Fitting a nanobody to a plasmid stabilization protein

A site that mixes hydrophobic side chains with lysines poses a chemical problem: a binder must cover the nonpolar surface without stripping water from charges that have no partner. Such a site lay across the helices and a short strand of the target studied here, a plasmid stabilization protein from Sphingobacteriaceae. All structures and binding outcomes were computed, not measured.

Target sequence: MDYGLYFLDEVKSDIREAKDLYKTQKPGLEKRFAQEIKKSILKLQNHPKSYEIRYKNIRSVFTEVFPYAIHFFIDDKLKQVVIIAILHQSRNQNINQDR

Starting nanobody sequence: QVQLQESGGGLVQAGGSLRLSCTASGRISSDYETGWFRQAPGKDREFVAAIDYHEIFIDNAGSVKGRFTISRDNAKNTVYLQMNSLKPEDTAVYYCAARDLGSDDIVDSVDYWGQGTQVTVSS

Co-folded model of the target and the binder:
Amino acid sequence: MDYGLYFLDEVKSDIREAKDLYKTQKPGLEKRFAQEIKKSILKLQNHPKSYEIRYKNIRSVFTEVFPYAIHFFIDDKLKQVVIIAILHQSRNQNINQDR
Amino acid sequence: QVQLQESGGGLVQAGGSLRLSCTASGRISSDYETGWFRQAPGKDREFVAAIDYHEIFIDNAGSVKGRFTISRDNAKNTVYLQMNSLKPEDTAVYYCAARDLGSDDIVDSVDYWGQGTQVTVSS
């Protein structure tokens, strides 16, 4: 039983910023980054409650190859995973306070 | 069971524009990307562009970057390909395609195909 997805508007700019960074480092790397994020989102939809709560009601999924985390909470009433941020691991603590 | 229906193809002069539409006649999971492949005579079918249900992941083939824009209207179950600055090299049958989020840009990864619409760009 899969949860629905909802993305805060800030997630679009999070992805664009990361893709710009990786494209500057090496053309093509941004495509691999995006692919890993897509696969991580698909996995977390299946069993989103199996991921640890890191801060208040926020859960995080870390990507394997890229040093990024997907931050989300679960809206059980609407049965949705609400993705609030996709950030470099060095910035994870700050976004949890913004909500 | 999902059926994809393309429209908007036709004949246009080089430098012109066309907008293709792809409407789904069934439920496609929100875990899917929808997009376009094209096939010129005597060539393999190649990736053109894709967009996910949530419009978070948008990708274009290098050969069409800056000229083609993919978009969608979820209320109408429709994906659009706006093709500007068309070149004779863009002449092909354009196929709407839907695949799992995270699939590679290859023909074998596509779960649902449309029947195709012809785009012809004359000199």

Numbering ran sequentially along each chain, without an antibody scheme. In the starting model, binder H54, I56 and F57 in CDR2 covered target L5, F7, I15, I37 and I41, while binder E33, D59 and D105 paired with lysines. This design was the first baseline. Each mutant was built from the current baseline and compared with it, and only an improvement replaced it.

Modeling suggested that, upon substitution of D to L at position 31 and G to A at position 102, the binder lost much of its affinity. Binder D31 in CDR1 had rested against target L42, near the like charge of D2, and binder G102 in CDR3 had hydrogen bonded through its backbone to target Q35. The mutant could not be placed reliably, and neither substitution could be blamed alone.

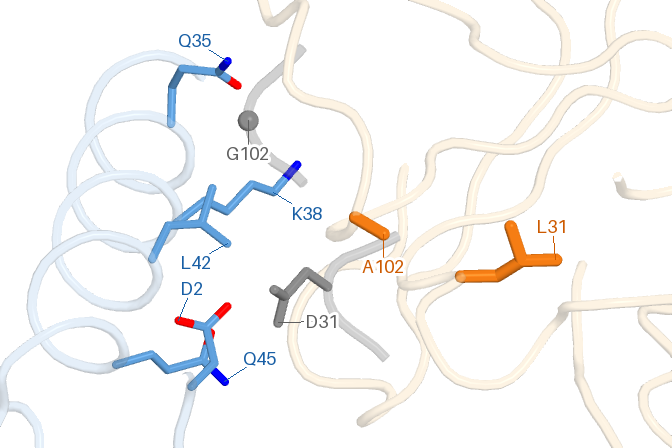
D to L at position 31 and G to A at position 102 are overlaid on the baseline pose, with old side chains gray, new ones orange and target D2, Q35, K38, L42 and Q45 blue. Each close-up shows one of several predicted models, with close polar atoms joined by dashes; the discussion ignores those that don't recur across predictions.

The next substitution modeled was H to F at position 54, and it appeared to leave binding about the same. Both rings lay against target L5 and F7, suggesting that either could cover the strand in this background. Binder D104 gained a hydrogen bond to target Q35 without evident benefit, and histidine stayed.

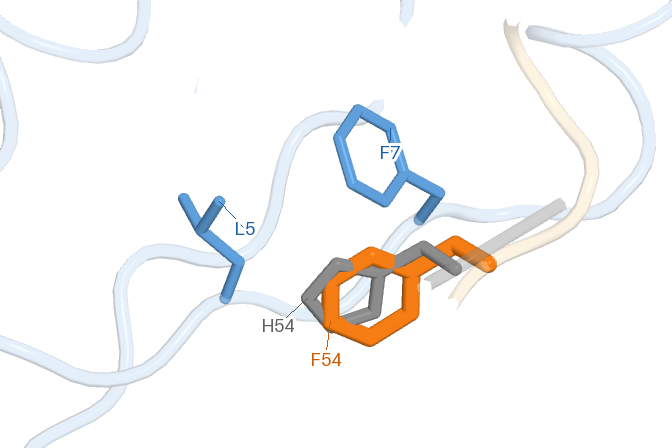
H to F at position 54 is shown beside target L5 and F7.

Substitution of G to T at position 102 seemed to hurt predicted binding. The backbone hydrogen bond to target Q35 disappeared, threonine only grazed target L42, and binder L101 lost its packing against that leucine. A branched side chain probably disturbed a loop shape that glycine allowed.

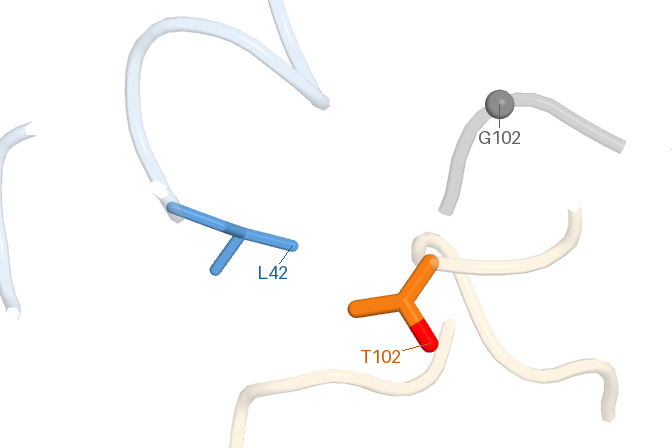
G to T at position 102 is shown near target L42, with the baseline overlaid on the mutant's pose.

For this binder, S to D at position 30 was predicted to hinder binding severely. The CDR1 serine had made no consistent target contact, and the mutant had no dependable pose to explain the loss. One possibility was that a carboxylate next to binder D31 concentrated too much negative charge near target D2.

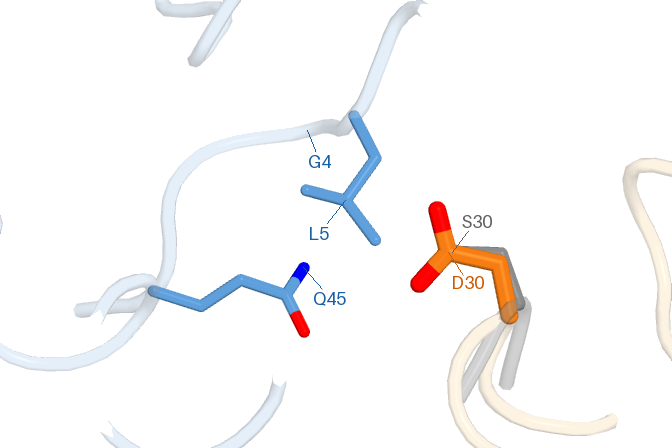
S to D at position 30 is overlaid on the baseline pose near target G4, L5 and Q45.

Carrying D to R at position 104, the binder was expected to attach less firmly. Either residue at this CDR3 position merely brushed target Q35, so the contacts did not explain the decline. A positive charge may have been unwelcome near the target's lysines.

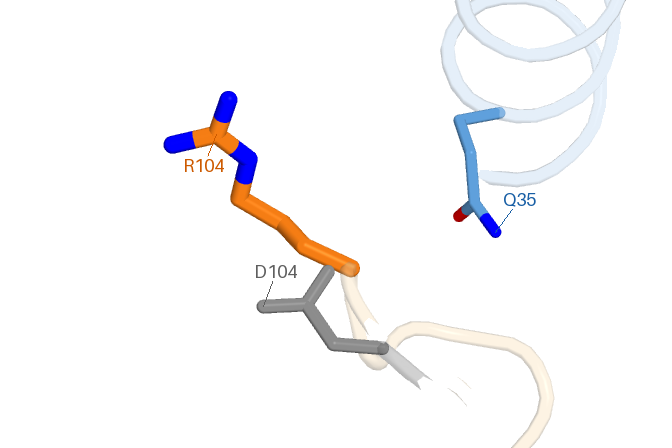
D to R at position 104 is shown beside target Q35.

With I to F at position 56, the binder's computed hold was far weaker. Isoleucine had fitted against target F7, K12 and I15, whereas the mutant found no convincing placement. Both residues were hydrophobic, so the likelier difficulty was the ring's greater size and flat shape.

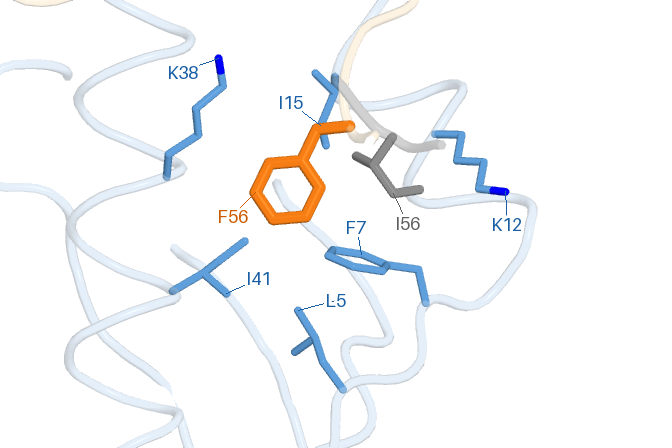
I to F at position 56 is shown among target L5, F7, K12, I15, K38 and I41.

Modeling suggested that the binder gained affinity upon substitution of I to T at position 106. Neither residue made a lasting target contact, leaving the gain without a direct explanation. The smaller, more polar threonine may have influenced how CDR3 settled. T106 entered the baseline.

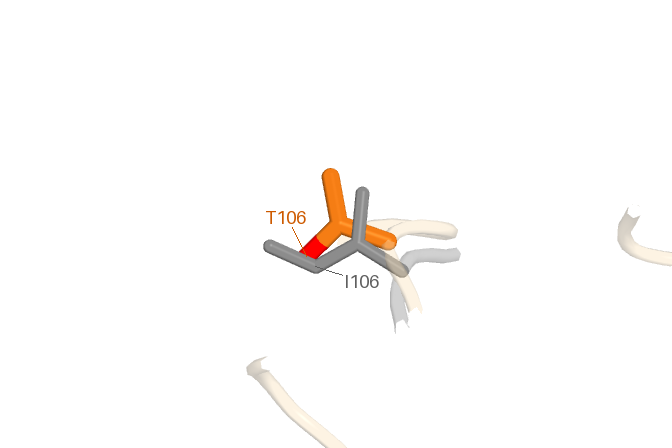
I to T at position 106 is shown with no target residue close enough to draw.

The next mutant combined F to Y at position 57 with S to Y at position 103, and its modeled binding was greatly impaired. Binder F57 had nestled among target I15, I37, K38 and I41, and the backbone of binder S103 had hydrogen bonded to target Q35. No reliable complex emerged. A hydroxyl in nonpolar surroundings or extra bulk in CDR3 could each have been responsible.

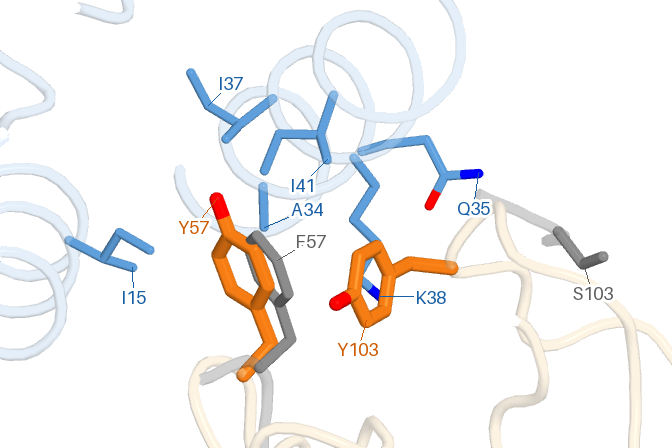
F to Y at position 57 and S to Y at position 103 are overlaid on the baseline pose near target I15, A34, Q35, I37, K38 and I41.

Together, D to I at position 59 and G to L at position 102 seemed to hurt predicted binding badly. Binder D59 had formed a salt bridge with target K31, which isoleucine could not supply, and binder G102 had bonded to target Q35. The new pose was uncertain. The earlier threonine mutant cast suspicion on replacing glycine, but the two effects were not separated.

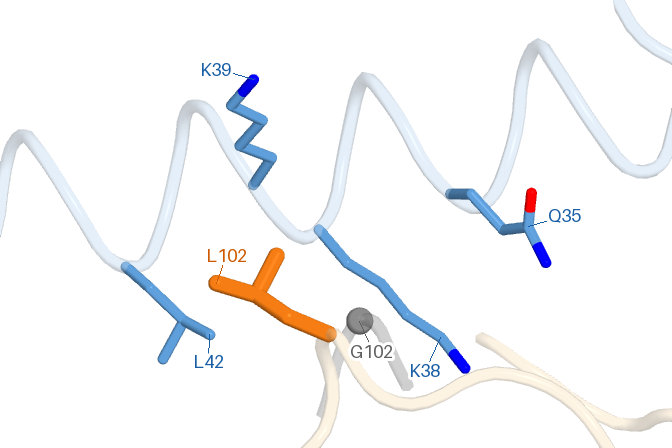
G to L at position 102 is shown near target Q35, K38, K39 and L42.

The pair E to L at position 33 and E to P at position 55 was predicted to hinder binding greatly. Binder E33 had made a salt bridge with target K38, while binder E55 had scarcely reached target K12. With no trustworthy pose for the mutant, loss of the charge pair and proline's restriction of the CDR2 backbone both remained plausible causes.

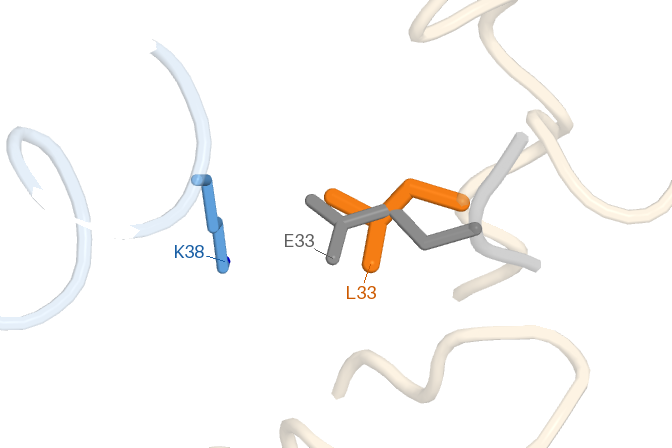
E to L at position 33 is overlaid on the baseline pose beside target K38.

Carrying F to V at position 57, the binder was expected to attach far less firmly. The ring had spanned target I15, I37, K38 and I41, and without it the model could not settle on a placement. Valine remained nonpolar but was probably too short to fill that space.

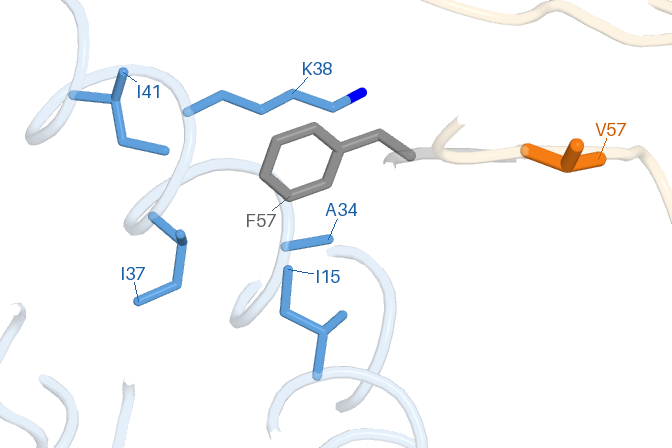
F to V at position 57 is overlaid on the baseline pose among target I15, A34, I37, K38 and I41.

With D to N at position 31, the binder's predicted hold was stronger. In the current baseline, aspartate had packed against target L42 and hydrogen bonded to Q45, but had also sat near the negative D2. Asparagine kept only the packing. Relief of repulsion by a neutral residue of similar size apparently outweighed the lost bond, and N31 joined T106 in the baseline.

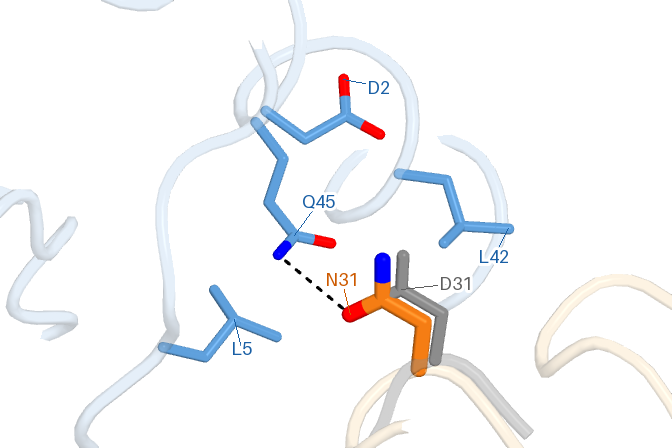
D to N at position 31 is shown near target D2, L5, L42 and Q45.

When H to F at position 54 was repeated on this baseline, modeling suggested a large loss of affinity. Histidine here hydrogen bonded to the backbone of target L5, besides packing against L5 and F7. Phenylalanine preserved the packing but could not make the bond, and the salt bridge from binder D59 to target K31 also vanished. The substitution had perhaps been tolerated earlier because the starting model had no such histidine bond to lose.

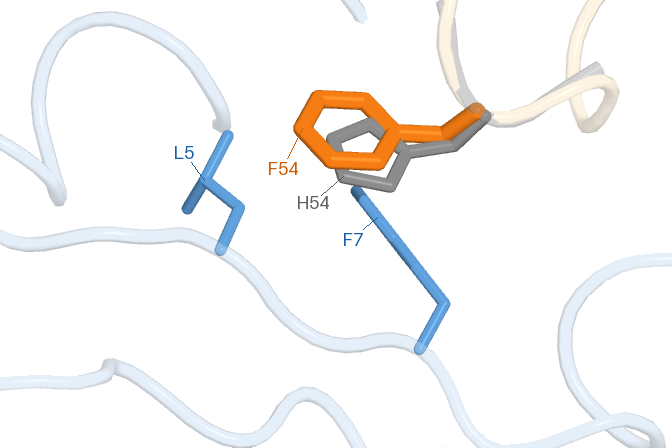
H to F at position 54 is shown against target L5 and F7.

Modeled next were F to Q at position 57 and S to G at position 103, which appeared to impair binding severely. Binder F57 had covered the hydrophobic patch on the helices, and binder S103 had bonded to target Q35, but the mutant's placement was unresolved. Polar glutamine probably suited that patch poorly, although glycine could also have loosened CDR3.

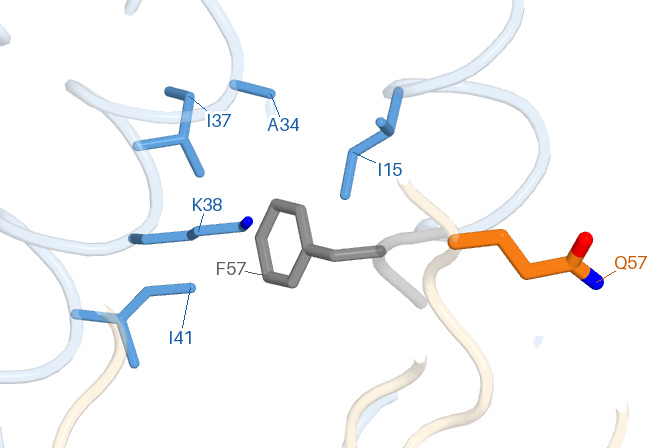
F to Q at position 57 is overlaid on the baseline pose among target I15, A34, I37, K38 and I41.

Substitution of H to M at position 54 seemed to do great harm to computed binding. The pose shifted: methionine touched target F7 and made a backbone hydrogen bond to K12, but left L5. Binder S30 picked up a bond to the target L5 backbone, while binder N31 lost its packing on target L42, and binder I58 and G102 lost backbone bonds to target K19 and Q35, respectively. Histidine's polar ring had probably helped to align the whole interface.

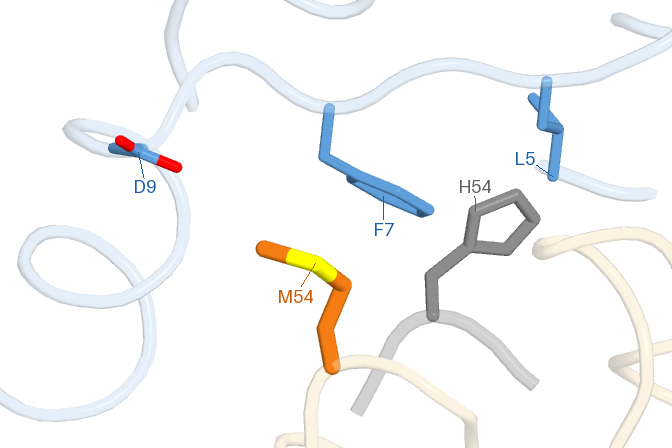
H to M at position 54 is shown near target L5, F7 and D9.

For this binder, L to N at position 101 with D to F at position 104 was predicted to hinder binding sharply. Leucine had lain against target K38 and L42, whereas asparagine only skimmed L42, and binder G102 lost its bond to target Q35. Position 104 had no steady contact before or after. This pointed toward the loss of leucine's packing, although no single mutant confirmed it.

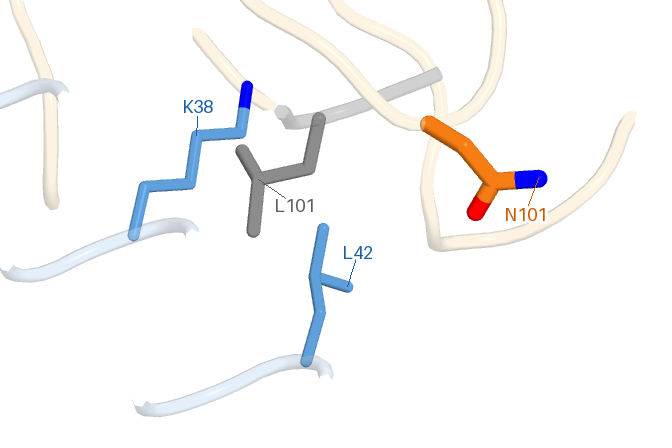
L to N at position 101 is shown beside target K38 and L42.

Carrying S to D at position 30 and D to I at position 100, the binder was expected to attach more firmly. Unlike serine, binder D30 packed against target G4 and L5 and hydrogen bonded to the L5 backbone. Binder I100 laid a nonpolar side chain on target L42, which aspartate had hardly touched. Binder N31 and L101 gained packing against target Q45 and I41, respectively, although binder I58 lost its backbone bond to target K19.

Both substitutions entered the baseline, and neither could take sole credit. D30 had been very damaging in the starting model, and it may have become acceptable once binder positions 31 and 100 no longer carried negative charges.

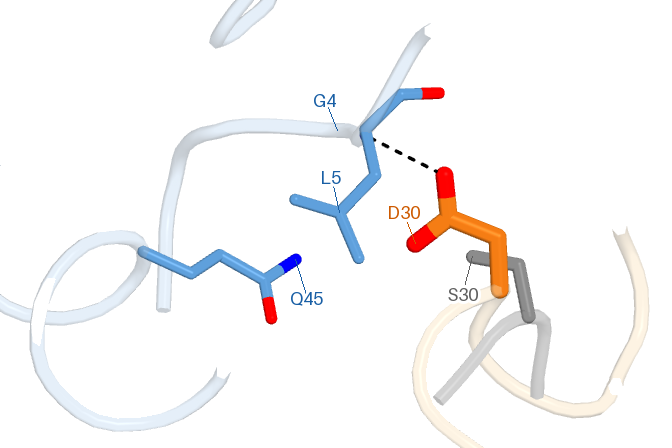
S to D at position 30 is shown near target G4, L5 and Q45.

With D to N at position 105, the binder's modeled hold was essentially unchanged. The CDR3 salt bridge to target K31 disappeared and asparagine found no regular partner, but binder N60 gained a backbone hydrogen bond to the same lysine. That bond, perhaps with help from binder D59, may have compensated. The baseline kept D105.

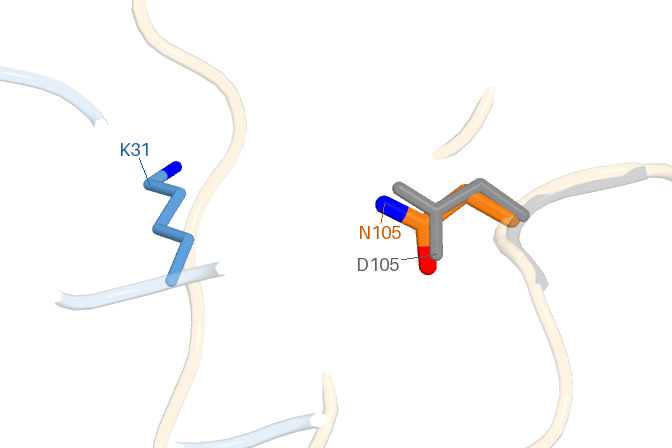
D to N at position 105 is shown beside target K31.

The best design therefore carried S to D at position 30, D to N at position 31, D to I at position 100 and I to T at position 106. It was predicted to bind far better than the starting nanobody, and its interface was modeled with confidence.

Final nanobody sequence: QVQLQESGGGLVQAGGSLRLSCTASGRISDNYETGWFRQAPGKDREFVAAIDYHEIFIDNAGSVKGRFTISRDNAKNTVYLQMNSLKPEDTAVYYCAARILGSDDTVDSVDYWGQGTQVTVSS

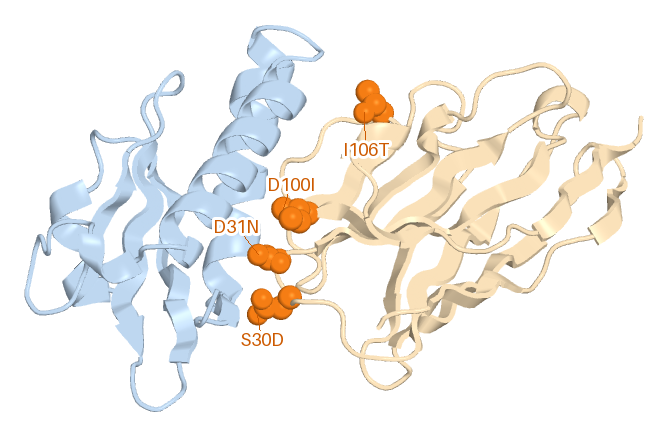
The whole final complex is shown with the target pale blue, the binder pale orange and the side chains that differ from the start as orange spheres.

Against this target, the predictions favored a closely fitted hydrophobic center: binder I56 against target F7 and I15, binder F57 among target I15, I37, K38 and I41, and aliphatic residues at binder positions 100 and 101 over target L42 and I41. Around it they favored specific polar partners. Binder D30 and H54 bonded to the target L5 backbone, neutral binder N31 met target Q45, and the backbone of binder G102 and S103 engaged target Q35. Acidic binder E33 and D59 paired with target K38 and K31, though neither was tested alone, while the charge at position 105 appeared dispensable. Threonine was preferred to isoleucine at position 106 despite making no steady contact.

The predictions argued against a ring at binder position 56, a smaller or more polar residue at 57, replacement of glycine at 102, arginine at 104 and adjacent acids at 30 and 31. They also disfavored a nonpolar residue at 54 once histidine had a hydrogen bond to make. As positions 30 and 54 showed, the side chain they favored could depend on the rest of the binder.